The target was the ribonuclease E inhibitor RraB from Pseudoalteromonas.

Target sequence: MQFPDDDTGHMLQQIHDEGVDLTGFHTLDFFILFEKQEHAISYQEALKSSELSADSQLGTCPDTGVFEVKVSIKMVPQHDVIMDTEAYLESLADKHNGYGDGWGLMA

Starting nanobody, numbered sequentially along the chain: EVQLVESGGGLVQAGGSLRLSCAASGFTVSRNTMYWYRQAPGKQRVVVASIRSNGTTHYSNSVKGRFTISRDNAKNTVYLQMNSLKPEDTAVYYCARTEIGVYIKERHWGQGTQVTVSS

The predicted pose of the binder on its target:
Amino acid sequence: MQFPDDDTGHMLQQIHDEGVDLTGFHTLDFFILFEKQEHAISYQEALKSSELSADSQLGTCPDTGVFEVKVSIKMVPQHDVIMDTEAYLESLADKHNGYGDGWGLMA
Amino acid sequence: EVQLVESGGGLVQAGGSLRLSCAASGFTVSRNTMYWYRQAPGKQRVVVASIRSNGTTHYSNSVKGRFTISRDNAKNTVYLQMNSLKPEDTAVYYCARTEIGVYIKERHWGQGTQVTVSS
Repeated sequence: MQFPDDDTGHMLQQIHDEGVDLTGFHTLDFFILFEKQEHAISYQEALKSSELSADSQLGTCPDTGVFEVKVSIKMVPQHDVIMDTEAYLESLADKHNGYGDGWGLMA
Repeated sequence: EVQLVESGGGLVQAGGSLRLSCAASGFTVSRNTMYWYRQAPGKQRVVVASIRSNGTTHYSNSVKGRFTISRDNAKNTVYLQMNSLKPEDTAVYYCARTEIGVYIKERHWGQGTQVTVSS
């Protein structure tokens, strides 16, 4: 498969090279960081109110101690769907004083 | 081997400017999210700025409007332009890259460069 020469395309190439069938459904994890716990919690509440079918888990980054919301979404990992999803999650994070920290296939 | 080497730190008077550089090897800066963090004495390391592969940037509220993250893809280098420096900006500044992939999420750190802002 040919992937665009960007961050998302590079990740899809890596996933493909690991032998993952990209035509199936997979759980993708998107990471959003926050400096304050109350901002992370408000983000999780906003996600619950959204039309996006997502699970979220609040934790801390081990090496910095900042708050991290892991947003888990089941999808067929197509480049445009991932880009749109990431853009949505990051735009919502901006409203809650958060910022994106990338995505991956963790499971 | 992934390496991140920061430079450009030093002593500067309040109101002054510095430009930090982060020379990267072992990966392509333009295809990764790159970060600047800082750690003040006795405090936790906190984010200062980030730049994604698509060029989108983020800044902590304490530096917004004063600091600018950028990159030079030909030199595989990330920069932090720091203007209107305050004593509160005194810290060791770290360049960082987050590697995310199949079953992996790791952050790689440089050794840091000291910035000291005198009043």

All structures and binding outcomes described here were predicted by computation, and none came from an experiment.

The first mutant was T56K+Y103G. In the starting binder, Thr56 in CDR2 had no stable contact with the target, while Tyr103 in CDR3 made a backbone hydrogen bond with target Leu105 and lay against target Met106 and Ala107. Predicted binding was enhanced, and this mutant became the baseline. Lys56 formed salt bridges with the target's helical Glu90 and Asp94. Gly103 gave up the tyrosine's packing but kept the backbone bond, which needs no side chain. A positive charge beside an acidic patch was a plausible source of the gain, although neither mutation was tried alone.

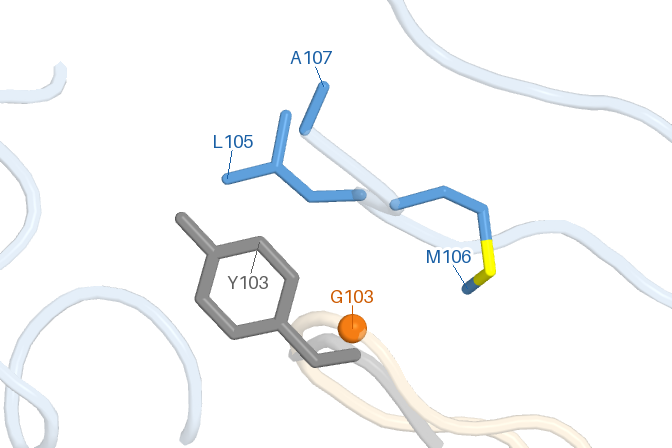
Y103G beside target Leu105, Met106 and Ala107, with the old side chain in gray, the new residue in orange and the target's residues in blue. Dashes in these pictures mark polar contacts in a single prediction; some don't hold up in repeat predictions, and the text doesn't count them.

T98L replaced a CDR3 threonine that only grazed target Asp101. Once it was introduced, the nanobody was predicted to become a tighter binder, and the mutation was carried forward. Leu98 packed against target Asp101, and binder Gly101 gained a backbone hydrogen bond with target Leu105, although packing against target Leu33 and Glu35 was lost elsewhere. The longer side chain probably filled space over the target's strand that threonine could hardly reach, helping the loop to settle.

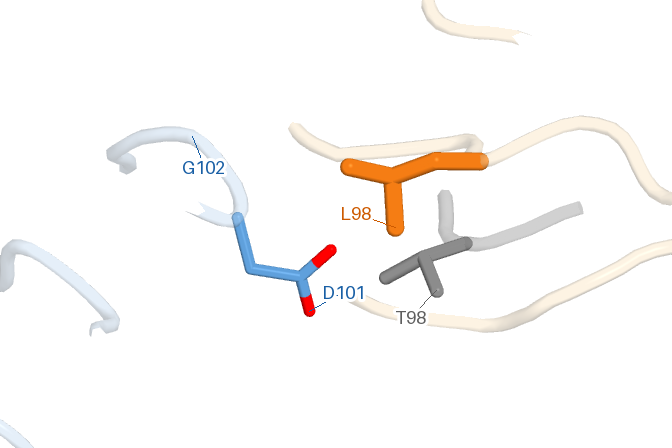
T98L, shown with target Asp101 and Gly102.

T57I+I100V changed Thr57 in CDR2, which had no lasting partner on the target, and Ile100 in CDR3, which rested on target Phe31, Gly102 and Trp103. With this pair on the binder, computed binding went up against the baseline, and both mutations were kept. Ile57 likewise stayed clear of the target. Val100 held on to target Phe31 and Trp103 but no longer reached Gly102, and binder Tyr35 gained packing against target Tyr99. A small branched side chain appeared sufficient for this aromatic patch, but the contacts did not reveal which mutation helped.

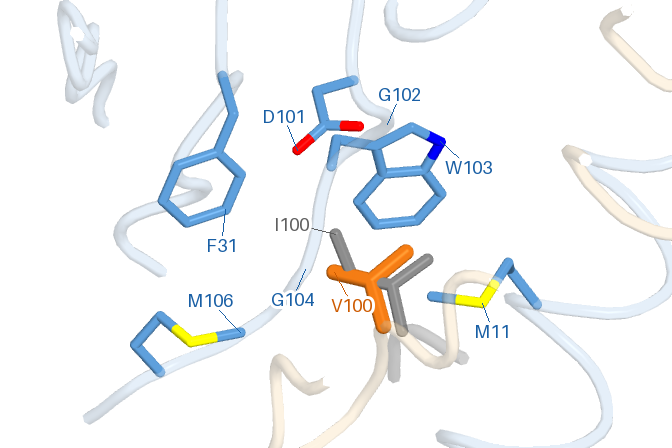
I100V among target residues including Met11, Phe31, Gly102 and Trp103.

R31K+K105H altered two basic residues. Arg31 in CDR1 had a salt bridge with target Asp5, and both hydrogen-bonded to and packed against target His10. Lys105 in CDR3 lay on target Phe31 and paired with target Glu68 and Asp101. With these mutations, the modelled association seemed to hold, and the baseline stayed as it was. Lys31 merely brushed target Asp7, while His105 kept the Phe31 contact and hydrogen-bonded to Asp101. Binder Val47 picked up packing against target Glu35 and Tyr99. Either the lost salt bridges contributed little, as is common for exposed ion pairs, or the new contacts may have offset them.

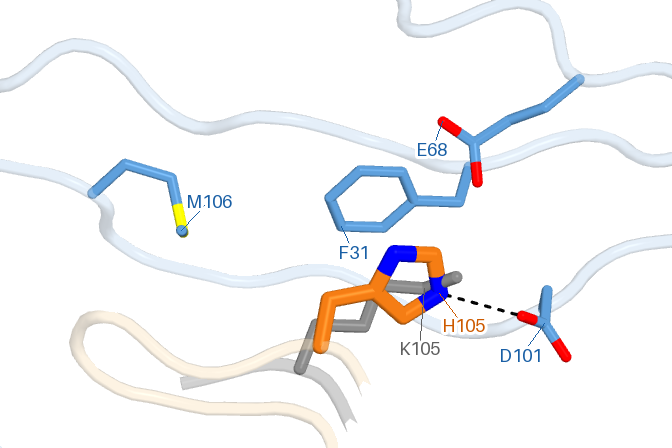
K105H, shown with target Phe31, Glu68, Asp101 and Met106.

L98Y exchanged the CDR3 leucine that packed against target Asp101. Per the model, it probably boosted affinity for the target, and the mutant became the baseline. Tyr98 retained the packing and added a hydrogen bond to the backbone of Asp101. The binder's framework also engaged further: Gln44 packed against target Gly65, Arg45 made a backbone bond with that glycine, and Val47 met target Val66. Some contacts fell away, including the salt bridge from binder Lys56 to target Asp94. Tyrosine likely suited the site because it combined a broad packing surface with a polar group able to bond to the strand.

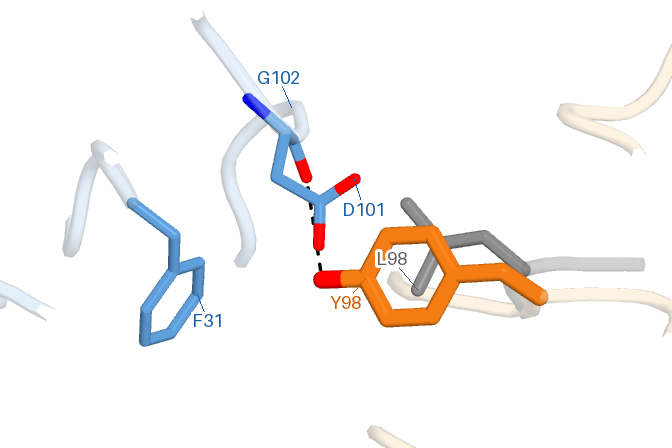
L98Y near target Phe31, Asp101 and Gly102.

I104A shortened a CDR3 isoleucine that had only a glancing contact with target Met106. The variant was predicted to bind far less tightly than the baseline and was set aside. No reliable bound structure emerged, and so slight a contact did not explain so large a loss. Ile104 may have supported the shape of the binder's own loop.

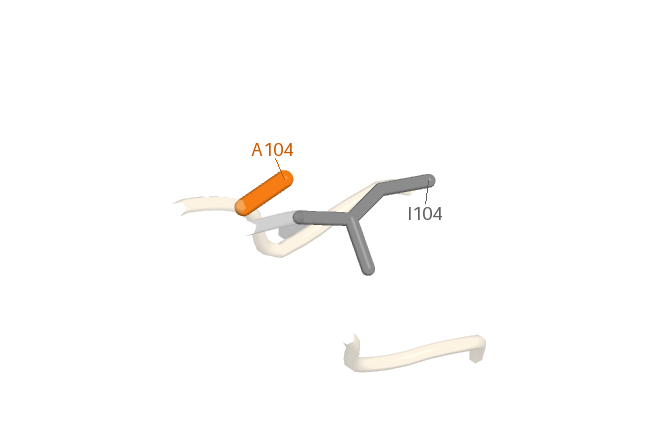
I104A, with no target residue close enough to be drawn.

G101K placed a long, charged side chain on the CDR3 glycine whose backbone bonded with target Leu105. Predicted binding was greatly diminished, and the glycine was retained. Lys101 found no steady partner, and the binder shifted on the target, losing framework contacts with target Pro62, Gly65 and Val66. Glycine probably allowed a close approach or a backbone conformation that a residue with a side chain could not match.

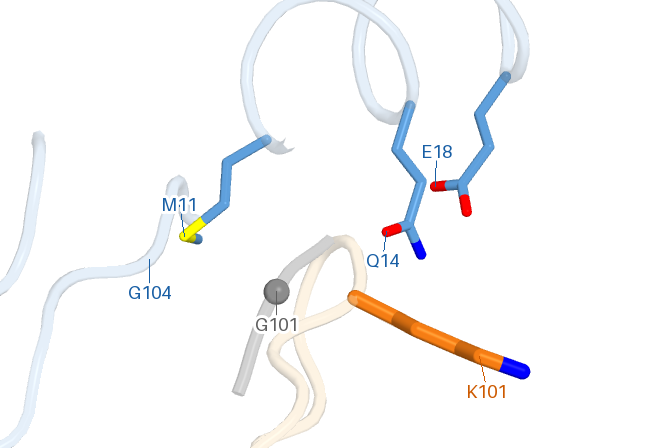
G101K, shown with target Met11, Gln14, Glu18 and Gly104.

Y35M replaced the CDR1 tyrosine that hydrogen-bonded to target Asp101. Once it was introduced, the nanobody became a much weaker binder in the prediction, so the baseline stood. The mutant could not be placed on the target with confidence. Methionine lacks both the hydroxyl for that bond and the rigid ring that positions it, and either loss could have mattered.

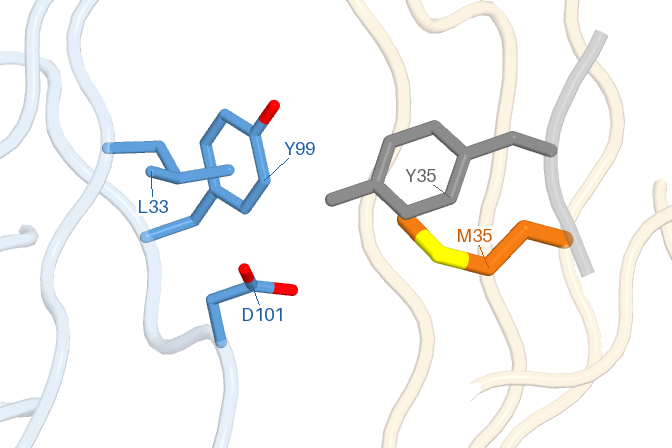
Y35M near target Leu33, Tyr99 and Asp101.

S50D+R52K fell in CDR2. Ser50 lightly touched target Tyr99, whereas Arg52 formed salt bridges with target Glu86 and Glu90 and a hydrogen bond to the backbone of target Gly100. With this pair on the binder, computed binding went sharply down against the baseline, and neither mutation was kept. Asp50 had no persistent contact, Lys52 reached only Glu90, and framework contacts around target Gly65 disappeared. Lysine probably could not span the partners of arginine's broad guanidinium group, and aspartate added negative charge near an acidic surface, but the two effects were not separated.

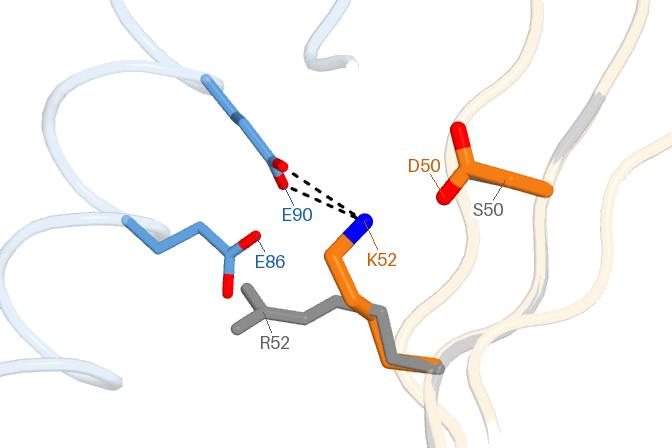
R52K and S50D with target Glu86 and Glu90, the old binder laid onto the new pose.

G101Y+V102W put aromatic residues at neighbouring CDR3 positions. Gly101 had bonded with the backbone of target Leu105, and Val102 had nestled against Gln14, Ile15 and Glu18 on a target helix. With these mutations, the modelled association seemed to deteriorate severely, and the pair was dropped. There was no trustworthy pose from which to read new contacts. Crowding was a likely cause, and the result for G101K suggested that losing the glycine could have been enough, leaving the tryptophan's role uncertain.

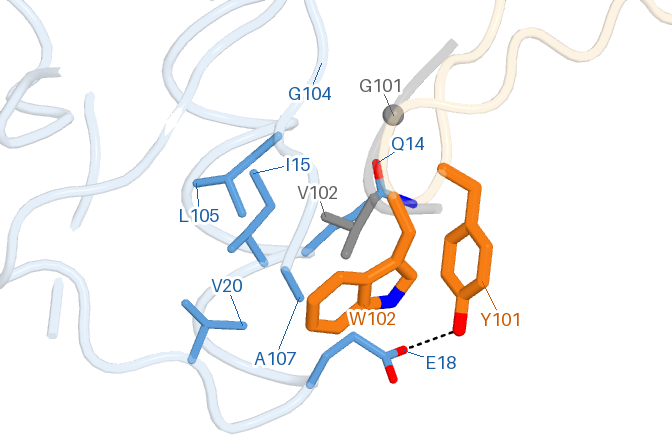
V102W and G101Y among target residues including Gln14, Ile15, Glu18 and Leu105.

Y98L+G101K changed both Tyr98, which packed against target Asp101 and bonded to its backbone, and Gly101, the backbone partner of target Leu105. Per the model, the combination probably lowered affinity by a wide margin, and it was not adopted. Leu98 kept the packing without the hydrogen bond, while Lys101 leaned on target Gln14 and no longer bonded with Leu105. Binder Val100 also lost its contact with target Phe31. Both mutations likely contributed, since each of these residues had ranked below the baseline's residue when compared singly.

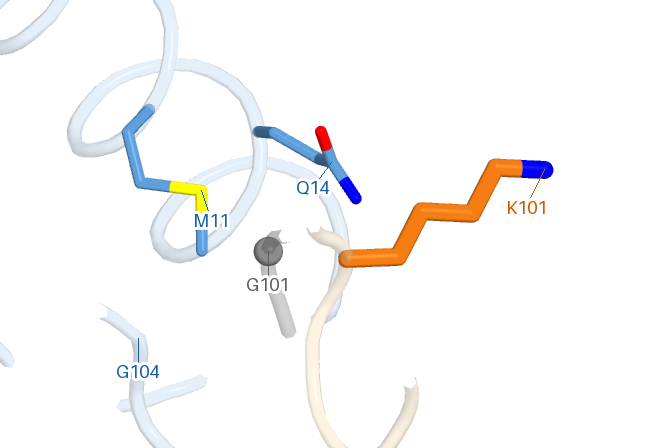
G101K in the double mutant, shown with target Met11, Gln14 and Gly104.

G101M gave a flexible, uncharged side chain to the same glycine that bonded with target Leu105. The resulting complex was predicted to be held far less tightly than the baseline's, and the mutation was discarded. Its bound arrangement remained uncertain. Because neutral methionine fared poorly just as lysine had, the difficulty probably lay in bulk or backbone geometry more than in charge.

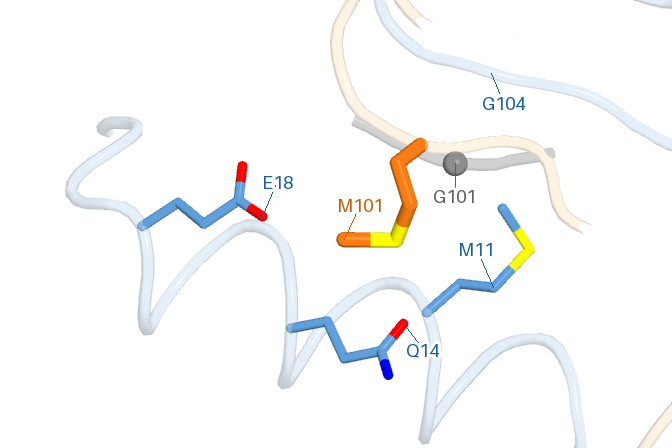
G101M near target Met11, Gln14, Glu18 and Gly104.

T33S+Y98M involved two binder residues facing target Asp101: Thr33 in CDR1 just skimmed it, and Tyr98 both packed against it and bonded to its backbone. Predicted binding was strongly diminished, leaving the baseline unchanged. Ser33 made only marginal contact with target Asp7, as did Met98 with Asp101. The backbone bonds from binder Gly101 to target Leu105 and from binder Arg45 to target Gly65 were lost as well. Removing the tyrosine plausibly loosened the interface, in keeping with its advantage over leucine, though a cost from T33S could not be excluded.

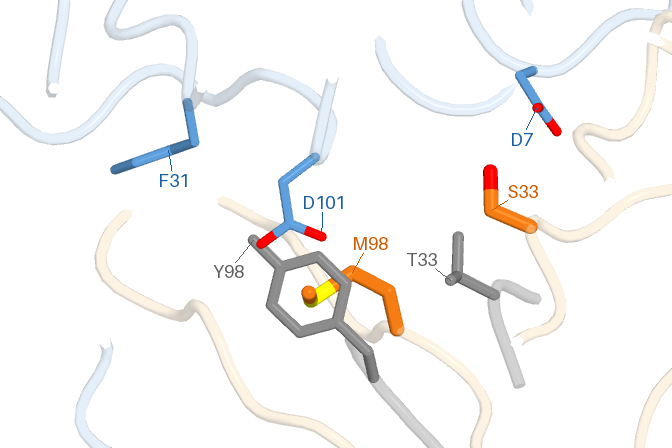
Y98M and T33S, shown with target Asp7, Phe31 and Asp101.

V100F enlarged the CDR3 valine that sat on target Phe31 and Trp103. Once it was introduced, the nanobody was expected to be a far weaker binder, and valine stayed. Phe100 touched more of the target, adding Met11, Gly102 and Gly104, and its backbone hydrogen-bonded to target Gln14. However, the framework lost contacts with target Pro62, Gly65 and Val66. The ring may have found room only by displacing the rest of the binder, so that richer local packing came at a cost elsewhere.

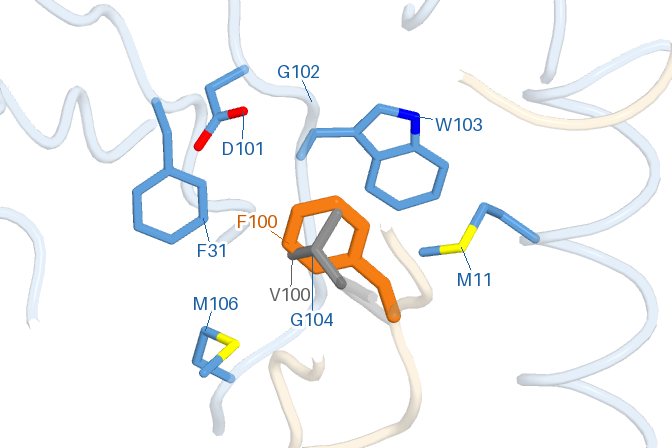
V100F among target residues including Met11, Phe31, Gly102, Trp103 and Gly104.

S53T+R107S changed Ser53 in CDR2, which hydrogen-bonded to target Asp7, and Arg107 in CDR3, which lay against target Thr64 and formed a salt bridge with target Asp101. With this pair on the binder, computed binding fell far below the baseline, and neither was carried forward. The model gave no dependable placement. Serine could replace neither the reach nor the charge of arginine, and threonine's extra methyl group might have disturbed the bond to Asp7, so either mutation could have been responsible.

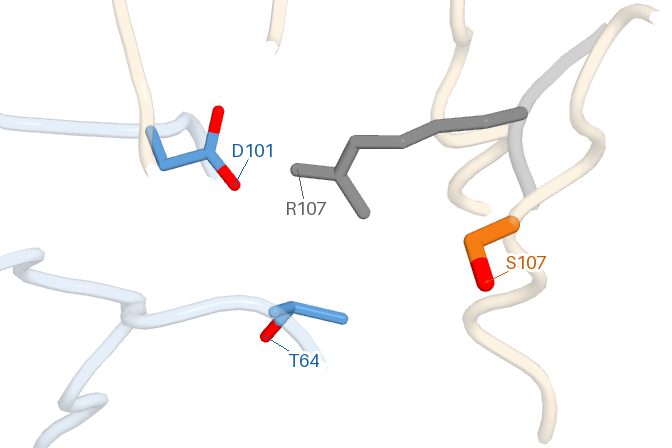
R107S beside target Thr64 and Asp101.

V100Y put a tyrosine in place of the valine resting on target Phe31 and Trp103. With this mutation, the predicted association seemed to deteriorate greatly, and the baseline was retained. Tyr100 packed against target Met11 and Phe31 but not Trp103. Elsewhere, binder Arg45, Val102 and Arg107 lost contacts with target Gly65, Gln14 and Thr64, respectively. Together with V100F, this suggested that an aromatic ring was too large for the position, with or without a hydroxyl.

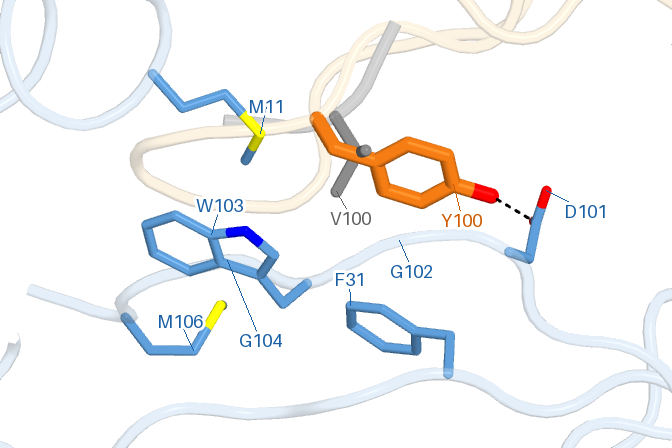
V100Y among target residues including Met11, Phe31 and Trp103.

V102S made a small polar residue of the CDR3 valine that packed against target Gln14, Ile15 and Glu18. Per the model, it probably lowered affinity a great deal, and it was not kept. No convincing complex was obtained. Serine likely offered too little nonpolar surface to cover target Ile15 and the aliphatic parts of its neighbours on the helix.

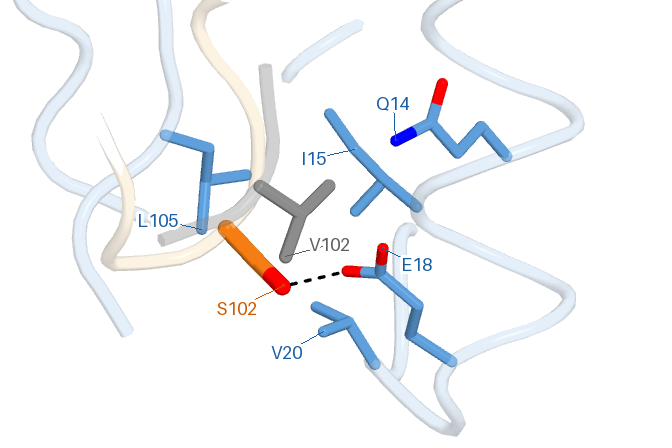
V102S, shown with target Gln14, Ile15, Glu18, Val20 and Leu105.

The highest-ranked variant of the series was T56K+T57I+T98Y+I100V+Y103G, the baseline reached with L98Y. It was predicted to bind far better than the starting nanobody, and its interface was modelled with confidence.

Final sequence: EVQLVESGGGLVQAGGSLRLSCAASGFTVSRNTMYWYRQAPGKQRVVVASIRSNGKIHYSNSVKGRFTISRDNAKNTVYLQMNSLKPEDTAVYYCARYEVGVGIKERHWGQGTQVTVSS

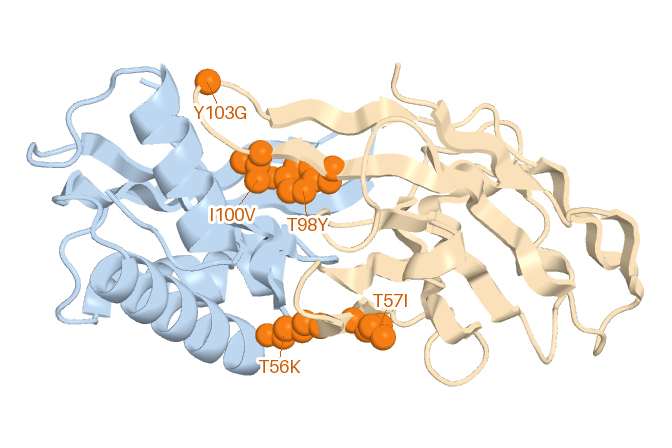
The whole final complex, with the target in pale blue, the binder in pale orange and the side chains that differ from the start as orange spheres.

Overall, the predictions favored a binder that surrounded target Asp101 and fitted CDR3 closely against the adjoining strand and helix. Binder Tyr35, Tyr98 and Arg107 all met that aspartate, with tyrosine preferred over methionine at position 35 and over leucine or threonine at position 98. Along CDR3, the favored residues were a compact aliphatic side chain at 100 for target Phe31 and Trp103, glycine at 101 for backbone pairing with target Leu105, and valine at 102 for the helix around target Ile15. Binder position 103 made its backbone bond as either tyrosine or glycine, whereas Ile104 mattered despite hardly touching the target.

Basic side chains suited the target's acidic surface, with binder Arg52 and Lys56 facing the helix bearing target Glu86 and Glu90, although the salt bridges of binder Arg31 and Lys105 appeared replaceable. Framework residues Gln44, Arg45 and Val47 held the target's Pro62 to Val66 segment, and that grip was often partly lost in mutants predicted to bind more weakly. The predictions argued against adding a side chain at binder position 101, an aromatic ring at 100, serine at 102 or alanine at 104. On the less certain evidence of paired mutations, they also favored leaving binder Arg52 and Arg107 in place.